A phenylalanine in a loop beside two helices is the most distinctive residue at this site on acylphosphatase from Oligoflexus. The binder is a 115-residue nanobody. All structures and outcomes here come from computation, and none has been measured.

Target sequence: MGKVAKRYYFKGRVQGVGFRYHTHSIAAAFPVQGFVQNLPDGRVEMHAEGEEEVLAALVEAIQDRFTGYIHSYEVQDVTALQLKGFEIRR

Starting nanobody: QVQLVESGGGLVQAGGSLRLSCAASGFTFSDYNLAWYRQAPGKEREWVAAILDFGDTKKYADSVKGRFTISRDNAKNTVYLQMNSLKPEDTAVYYCYVKLEGEYWGQGTQVTVSA

Backbone model:
């Protein structure tokens, strides 16, 4: 099990509902680094770095918190940015 | 001041059980997500479990799923880790953790599991 980096794109009623704030708060309980950011097309982008099992648990926790708001999401494997912490970006 | 104080560690035979407690103070406990980490000698600290402030959402590392249960009692400002079916590889110092404006750790409680 190694550290990976993934980029998630959440679709649905995900802007204007506290998504970035709560995702940041949830991420604080997991050993992950990254950021969460609103996109101009209405999606929310999350970049997350950590062990694969931890990232899976993080996404499940986000889905649990936003039951009924997330319609779908896409995930891409990406190169680690070696970020410090987990931030909200504009 | 933020304080996290773990207790309940000890020596136990493989297959046994322990219940850890973490008493928290200095912040609005019910508003925050809590986690347990552990650190075995010579190894990096590793995440064990998290419990969110929303609902009954609980998440576990694969190595402890089905054996450990995290829980919280907001009235007592306490988070718990029930550890069942303990194995020698569970031997570690266990730390309670919360992130507010910064990261806060307890002093840790030693768990030793003998073969």
């Amino acid at each position: 099990m190694g550290k990976v980096a993934k980029r998630y794109y959440f679709k649905g009623r995900v802007q204007g509902v506290g998504f970035r704030y709560h995702t940041h708060s949830i991420a604080a309980a997991f050993p992950v680094q990254g950021f969460v950011q609103n996109l101009p097309d209405g999606r929310v982008e999350m970049h997350a770095e950590g062990e694969e099992e931890v990232l899976a648990a993080l996404v499940e926790a986000i889905q649990d918190r936003f039951t009924g708001y997330i319609h779908s999401y896409e995930v891409q494997d990406v190169t680690a940015l070696q970020l410090k912490g987990f931030e909200i970006r504009r | 001041q933020v304080q996290l104080v773990e207790s309940g560690g000890g020596l136990v035979q493989a297959g046994g059980s322990l219940r850890l407690s973490c008493a928290a103070s200095g912040f609005t406990f019910s508003d925050y997500n809590l986690a347990w980490y552990r650190q075995a000698p010579g190894k990096e600290r590793e995440w064990v479990a998290a419990i969110l402030d929303f609902g009954d959402t609980k998440k576990y590392a694969d190595s402890v799923k089905g054996r450990f249960t995290i829980s919280r009692d907001n009235a007592k400002n306490t988070v718990y880790l029930q550890m069942n079916s303990l194995k020698p590889e569970d031997t570690a110092v266990y730390y309670c953790y919360v992130k507010l404006e910064g990261e806060y750790w307890g002093q840790g409680t030693q768990v030793t599991v003998s073969a």

Residues are numbered sequentially along each chain, not by an antibody scheme. At the start, the target's Phe30 lies against the binder's Trp47, in the framework, and Lys59, in CDR2. Each round mutates the parent, meaning the best nanobody so far.

## Round 1: positions 54 and 59

Predicted binding strength for the CDR2 variant p.Phe54Leu with p.Lys59Ile is about level with the parent's, so the parent stays.

Leu54 loses the phenylalanine's contact with target Arg65. Ile59 gives up lysine's salt bridges to target Glu60 and Asp64 but still rests against Phe30, Ala57, Glu60 and Ala61. The binder's Thr57 gains a hydrogen bond to target Asp64. That bond and the retained packing may offset the lost charge pairs.

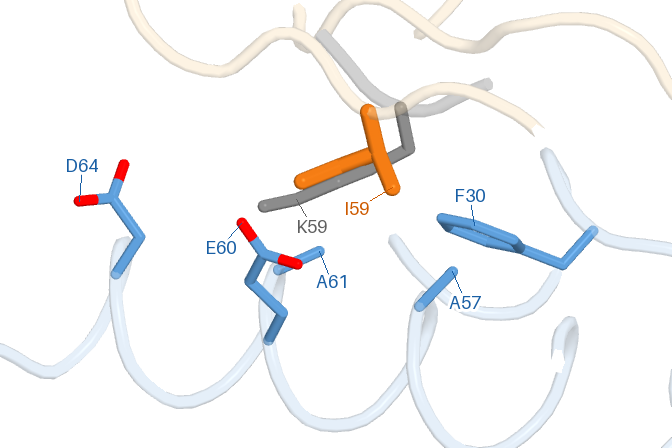
The p.Lys59Ile site with target Phe30, Ala57, Glu60, Ala61 and Asp64, showing the old side chain in gray, the new in orange and target residues in blue. In every panel, a dashed line is a polar contact in that particular model; the description keeps to bonds found in a majority of the models.

## Round 2: positions 33 and 54

With p.Asn33Leu in CDR1 and p.Phe54Asp, the nanobody likely ranks far below the parent as a binder.

No reliable bound arrangement emerges. The parent's Asn33 hydrogen-bonds to the backbone of target Ser25, which a leucine side chain cannot do. Aspartate could in principle pair with target Arg65, but it removes the ring that lay there. Either loss could matter.

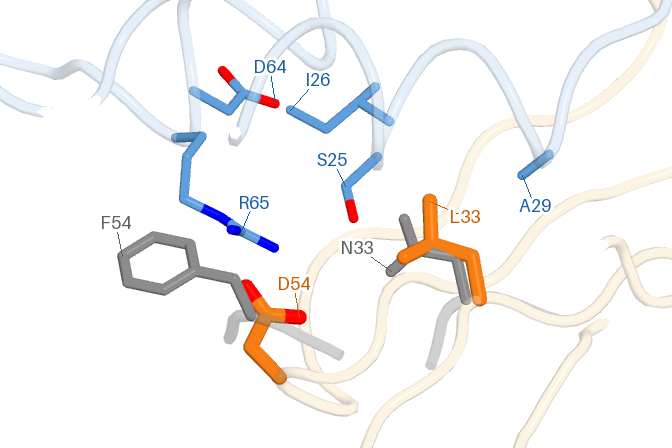
Positions of p.Asn33Leu and p.Phe54Asp near target Ser25, Ile26 and Arg65.

## Round 3: positions 52 and 54

The expected affinity conferred by p.Leu52Asn and p.Phe54Tyr, both in CDR2, trails the parent's by a wide margin.

The model cannot place this variant with confidence. Leu52 normally meets target Ile26, a hydrophobic pairing that polar asparagine suits poorly. Tyrosine only adds a hydroxyl to the ring beside target Arg65, making position 52 the likelier cause, though this is unproven.

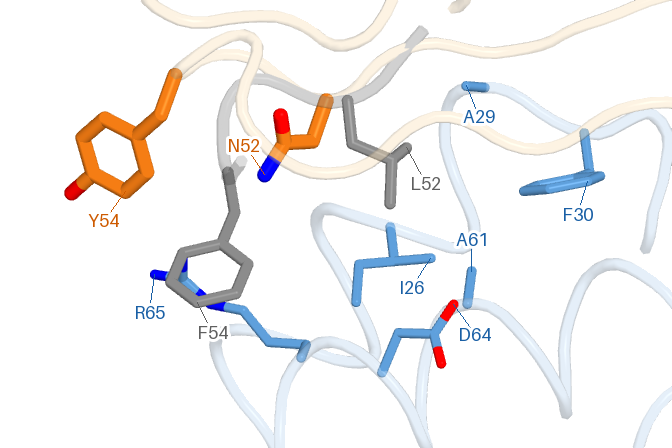
The p.Leu52Asn and p.Phe54Tyr sites with target Ile26, Phe30 and Arg65.

## Round 4: positions 50 and 59

Modelled binding for p.Ala50Met with p.Lys59Leu, another CDR2 pair, is much weaker than for the parent.

The complex is too uncertain to read new contacts from. Methionine puts a long chain where Ala50 only grazes target Ala29 and Phe30, while leucine removes Lys59's salt bridges. Isoleucine lost those too in round 1 without an overall penalty, so side-chain shape may matter more than charge here.

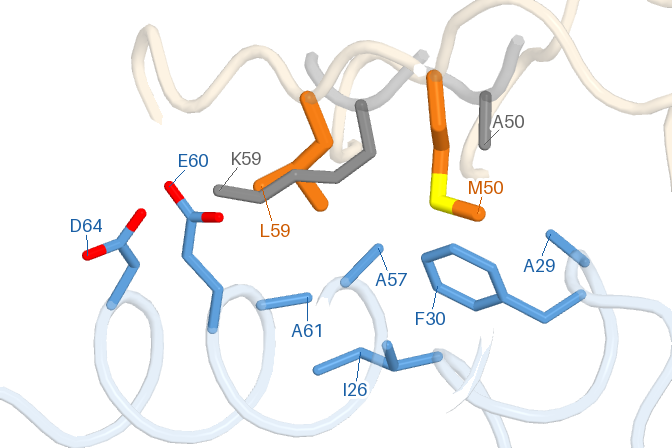
Positions of p.Ala50Met and p.Lys59Leu around target Ala29, Phe30, Glu60 and Asp64.

## Round 5: positions 34 and 54

Carrying p.Leu34Arg in CDR1 and p.Phe54Ile, the binder is predicted to fall well below the parent.

The contacts hardly explain this. Ile54 still meets target Arg65, and neither residue at 34 steadily touches the target. Position 34 usually faces a nanobody's core, so a buried charge might disturb the support for CDR1.

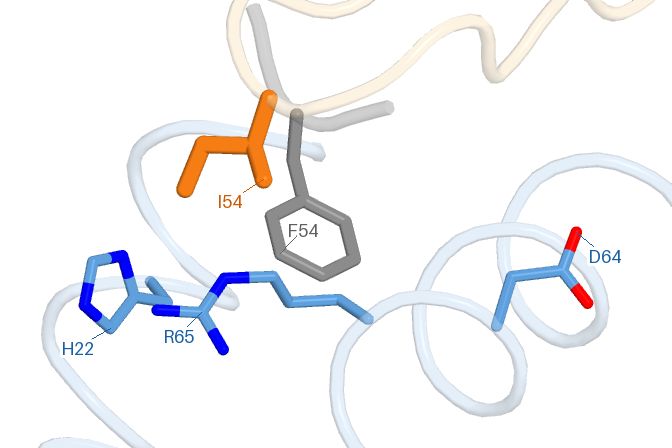
The p.Phe54Ile site with target His22, Asp64 and Arg65.

## Round 6: positions 54 and 59

The computed affinity of p.Phe54Glu with p.Lys59Phe lags far behind the parent's.

No dependable pose is found. Glutamate replaces the ring beside target Arg65, and phenylalanine replaces the flexible lysine reaching from target Phe30 to Glu60 and Asp64. A rigid, uncharged ring may fit that stretch badly, although the two effects cannot be separated.

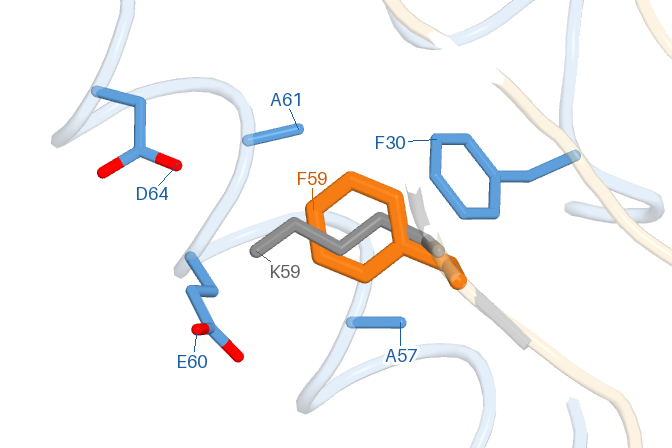
The p.Lys59Phe site facing target Phe30, Ala57, Glu60, Ala61 and Asp64.

## Round 7: positions 34 and 57

Predicted binding strength for p.Leu34Trp with p.Thr57Val, in CDR2, is higher than for the parent. This variant becomes the new parent.

Valine resembles threonine with a methyl in place of the hydroxyl, and it turns a glancing contact with target Asp64 into real packing. Trp34 only brushes target Ala29, while the binder's Trp47 shifts from target Val54 to Ala57. A snugger nonpolar fit at binder position 57 is plausible, but either mutation may contribute.

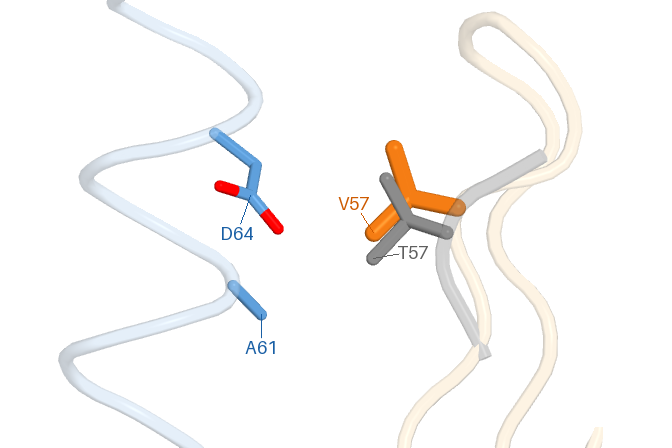
The p.Thr57Val site beside target Ala61 and Asp64.

## Round 8: positions 34 and 50

With the reversion p.Trp34Leu and with p.Ala50Leu, the nanobody likely ranks above the parent as a binder. Both are carried forward, along with Val57.

Leu34 again has no steady target contact. Leu50 covers target Ala29 as well as Phe30, extending a hydrophobic patch. The binder's Trp47 loses its hydrogen bond to the backbone of target Ala29, but its Tyr37 and Tyr97 now bond to the backbones of target Ala29 and Ala28, respectively. The gain may reflect this wider rearrangement.

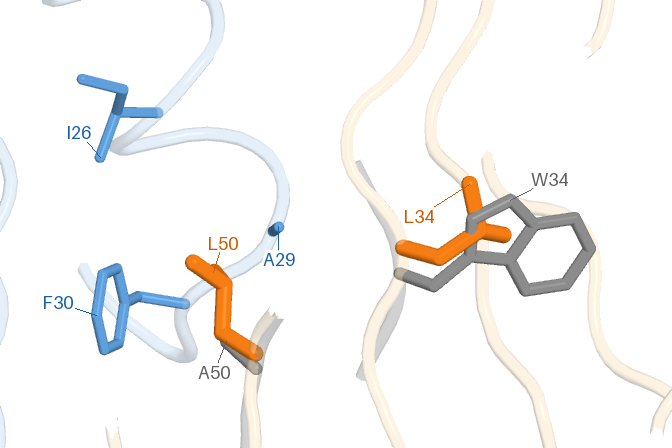
The p.Ala50Leu and p.Trp34Leu sites near target Ile26, Ala29 and Phe30.

## Round 9: positions 33 and 50

The affinity expected from p.Asn33Leu and p.Leu50Ile falls far short of the parent's, and both are discarded.

Ile50 keeps leucine's contacts with target Ala29 and Phe30. Leu33 settles against target Ile26 and Ala29 but forfeits the bond to the Ser25 backbone. Read with round 2, this suggests that hydrophobic contact cannot replace that bond, though isoleucine's different branching could also cost something.

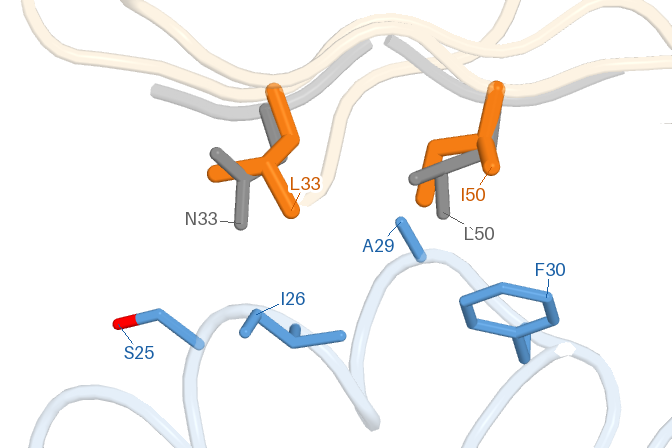
Positions of p.Asn33Leu and p.Leu50Ile against target Ser25, Ile26, Ala29 and Phe30.

## Round 10: positions 50 and 97

Modelled binding for p.Leu50Ala with p.Tyr97Phe, in CDR3, is stronger than for the parent, which this variant replaces.

Ala50 retains only the contact with target Phe30. Phe97, lacking a hydroxyl, loses the bond to the backbone of target Ala28 and the packing on Ala29. Elsewhere, the binder's Trp47 takes back the bond to target Ala29 from Tyr37, and its Asp53 and Asp56 form salt bridges with target Arg65. Trimming side chains may let the nanobody settle into a better position.

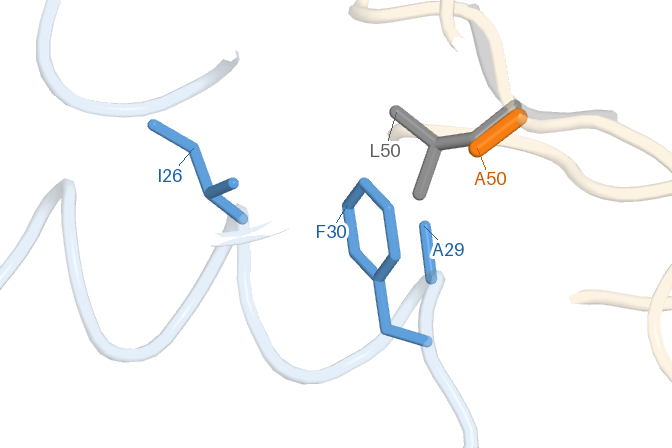
The p.Leu50Ala site with target Ile26, Ala29 and Phe30.

## Round 11: positions 57 and 97

With p.Val57Ser and p.Phe97Tyr, the binder is predicted to rank below the parent, which is retained.

Ser57 gains a hydrogen bond to target Asp64 but loses valine's contact with Ala61. The binder's Asp53, Asp56 and Leu52 all let go of target Arg65. Position 97 merely skims target Ala28 with either ring, so the smaller, polar serine seems the likelier cause.

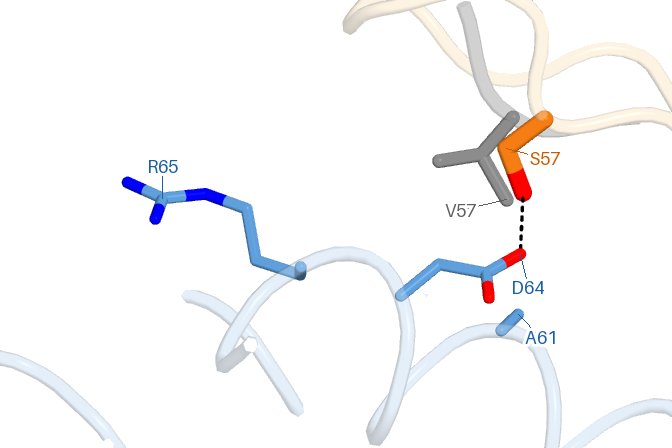
The p.Val57Ser site near target Ala61, Asp64 and Arg65.

## Round 12: positions 50 and 59

The computed affinity conferred by p.Ala50Gly and p.Lys59Tyr is much lower than the parent's.

No trustworthy complex is obtained. Both original residues touch target Phe30. Glycine removes a methyl group and loosens the backbone, while tyrosine brings a bulky ring and no positive charge, so two sides of that contact may be disturbed at once.

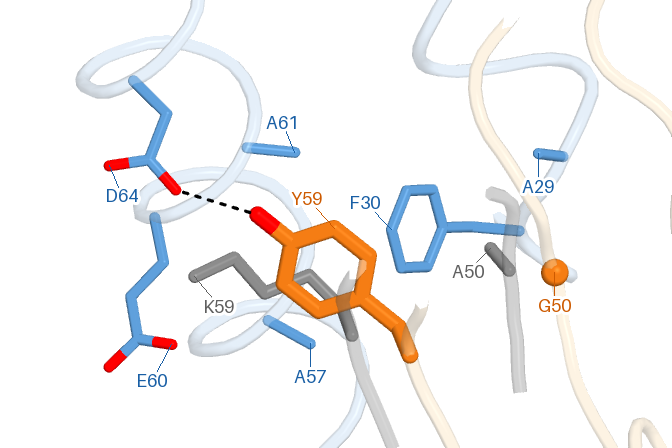
Positions of p.Ala50Gly and p.Lys59Tyr around target Phe30, Glu60 and Asp64.

## Round 13: positions 54 and 97

Predicted binding strength for p.Phe54Glu with p.Phe97Tyr roughly matches the parent's, and the parent stands.

Old and new residues alike make only marginal contact, position 54 with target Arg65 and position 97 with target Ala28. Glu54 forms no salt bridge, and the binder's Asp56 loses its own. Both positions appear tolerant here, which points more firmly to Ser57 in round 11 and Phe59 in round 6.

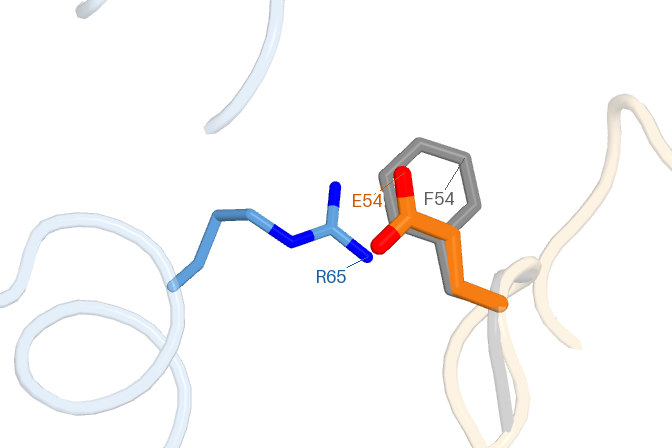
The p.Phe54Glu site beside target Arg65.

## Round 14: positions 52 and 54

With p.Leu52Tyr and p.Phe54Asp, the nanobody likely ranks far beneath the parent as a binder.

Its placement on the target is unresolved. The parent's Leu52 fits against target Ile26 and Arg65, where tyrosine may be too large. Since an acid at 54 was tolerated in round 13, position 52 is the stronger suspect, though aspartate is not cleared.

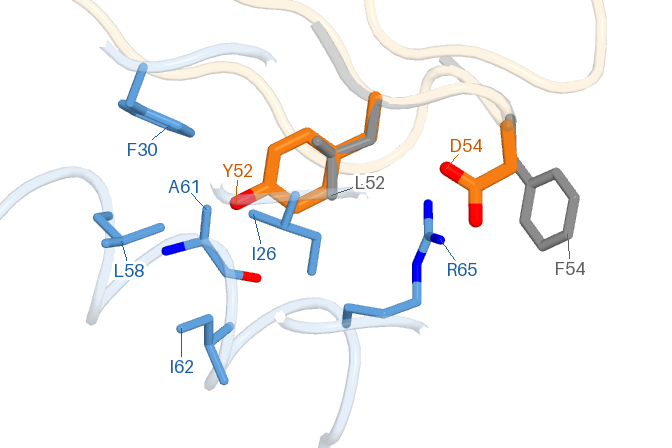
The p.Leu52Tyr and p.Phe54Asp variant laid onto the earlier design's pose, with target Ile26, Phe30, Ala61 and Arg65.

## Round 15: positions 35 and 59

The expected affinity from p.Ala35Ile in CDR1 and p.Lys59Tyr trails the parent's by a long way.

Ile35 presses on target Ala29, which alanine scarcely reached. Tyr59 trades the salt bridges for hydrogen bonds to target Asp64 and the Ala61 backbone. Meanwhile, the binder's Tyr37, Ala50 and Leu52 lose contact with target Pro31, Phe30 and Ile26, respectively. The added bulk may prop the surfaces apart.

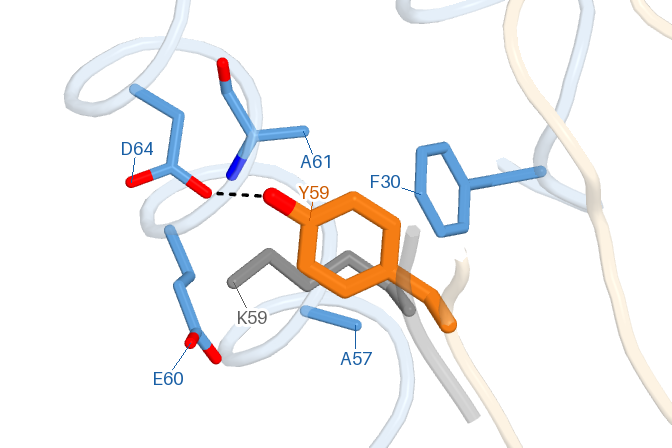
The p.Lys59Tyr site with target Phe30, Ala57, Glu60, Ala61 and Asp64.

## Round 16: positions 33 and 53

Modelled binding for p.Asn33Leu with p.Asp53Leu, in CDR2, is far weaker than for the parent.

The prediction settles on no convincing pose. Leucine can supply neither Asn33's hydrogen bond to the target's Ser25 backbone nor Asp53's salt bridge to target Arg65. Two polar anchors disappear together, and their shares of the loss are unknown.

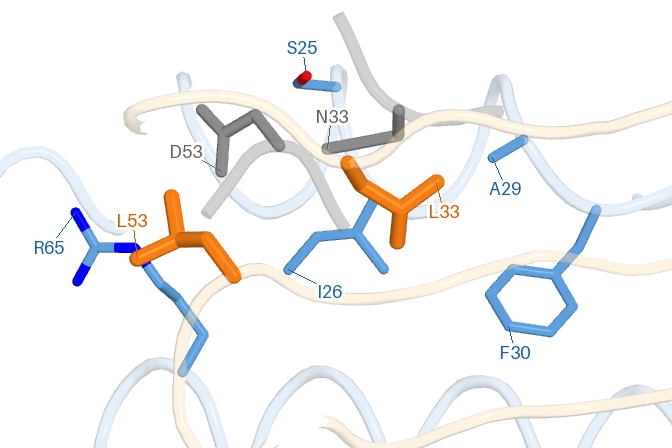
Positions of p.Asn33Leu and p.Asp53Leu near target Ser25, Ile26 and Arg65.

## The resulting nanobody

The best design overall comes from round 10 and differs from the start only by p.Thr57Val and p.Tyr97Phe. It is predicted to bind far better, with a confidently modelled interface.

Final sequence: QVQLVESGGGLVQAGGSLRLSCAASGFTFSDYNLAWYRQAPGKEREWVAAILDFGDVKKYADSVKGRFTISRDNAKNTVYLQMNSLKPEDTAVYYCFVKLEGEYWGQGTQVTVSA

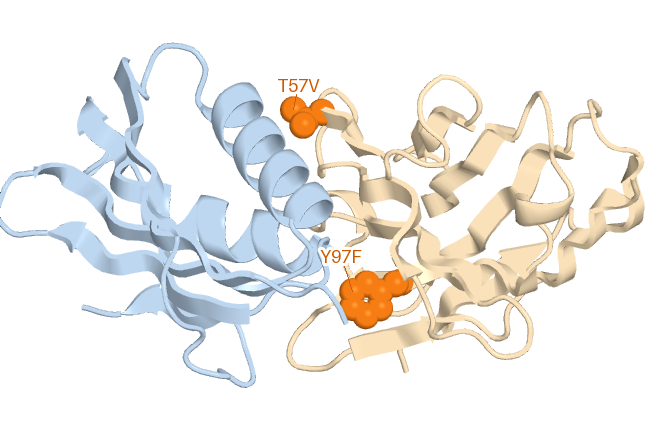
The whole final complex, with the target in pale blue, the binder in pale orange and side chains that differ from the start as orange spheres.

## What this target wants

The predictions favor a close hydrophobic fit around the target's Phe30 and Pro31, supplied by the binder's Trp47, Tyr37, Ala50 and the hydrocarbon stem of Lys59. Binder position 50 accepts alanine or leucine. Leucine suits position 52, against target Ile26 and Arg65, and valine suits position 57, against target Ala61 and Asp64.

They also favor keeping the polar anchors. The binder's Asn33 and Trp47 bond to the target backbone at Ser25 and Ala29, its Lys59 pairs with target Glu60 and Asp64, and its Asp53 and Asp56 pair with target Arg65. Binder positions 54 and 97 look more forgiving.

On the binder, the predictions argue against leucine at 33, a charge at 34, asparagine or tyrosine at 52, serine at 57, and aromatic rings at 59, especially with added bulk at 35. Because every round pairs two mutations, these cautions remain inferences.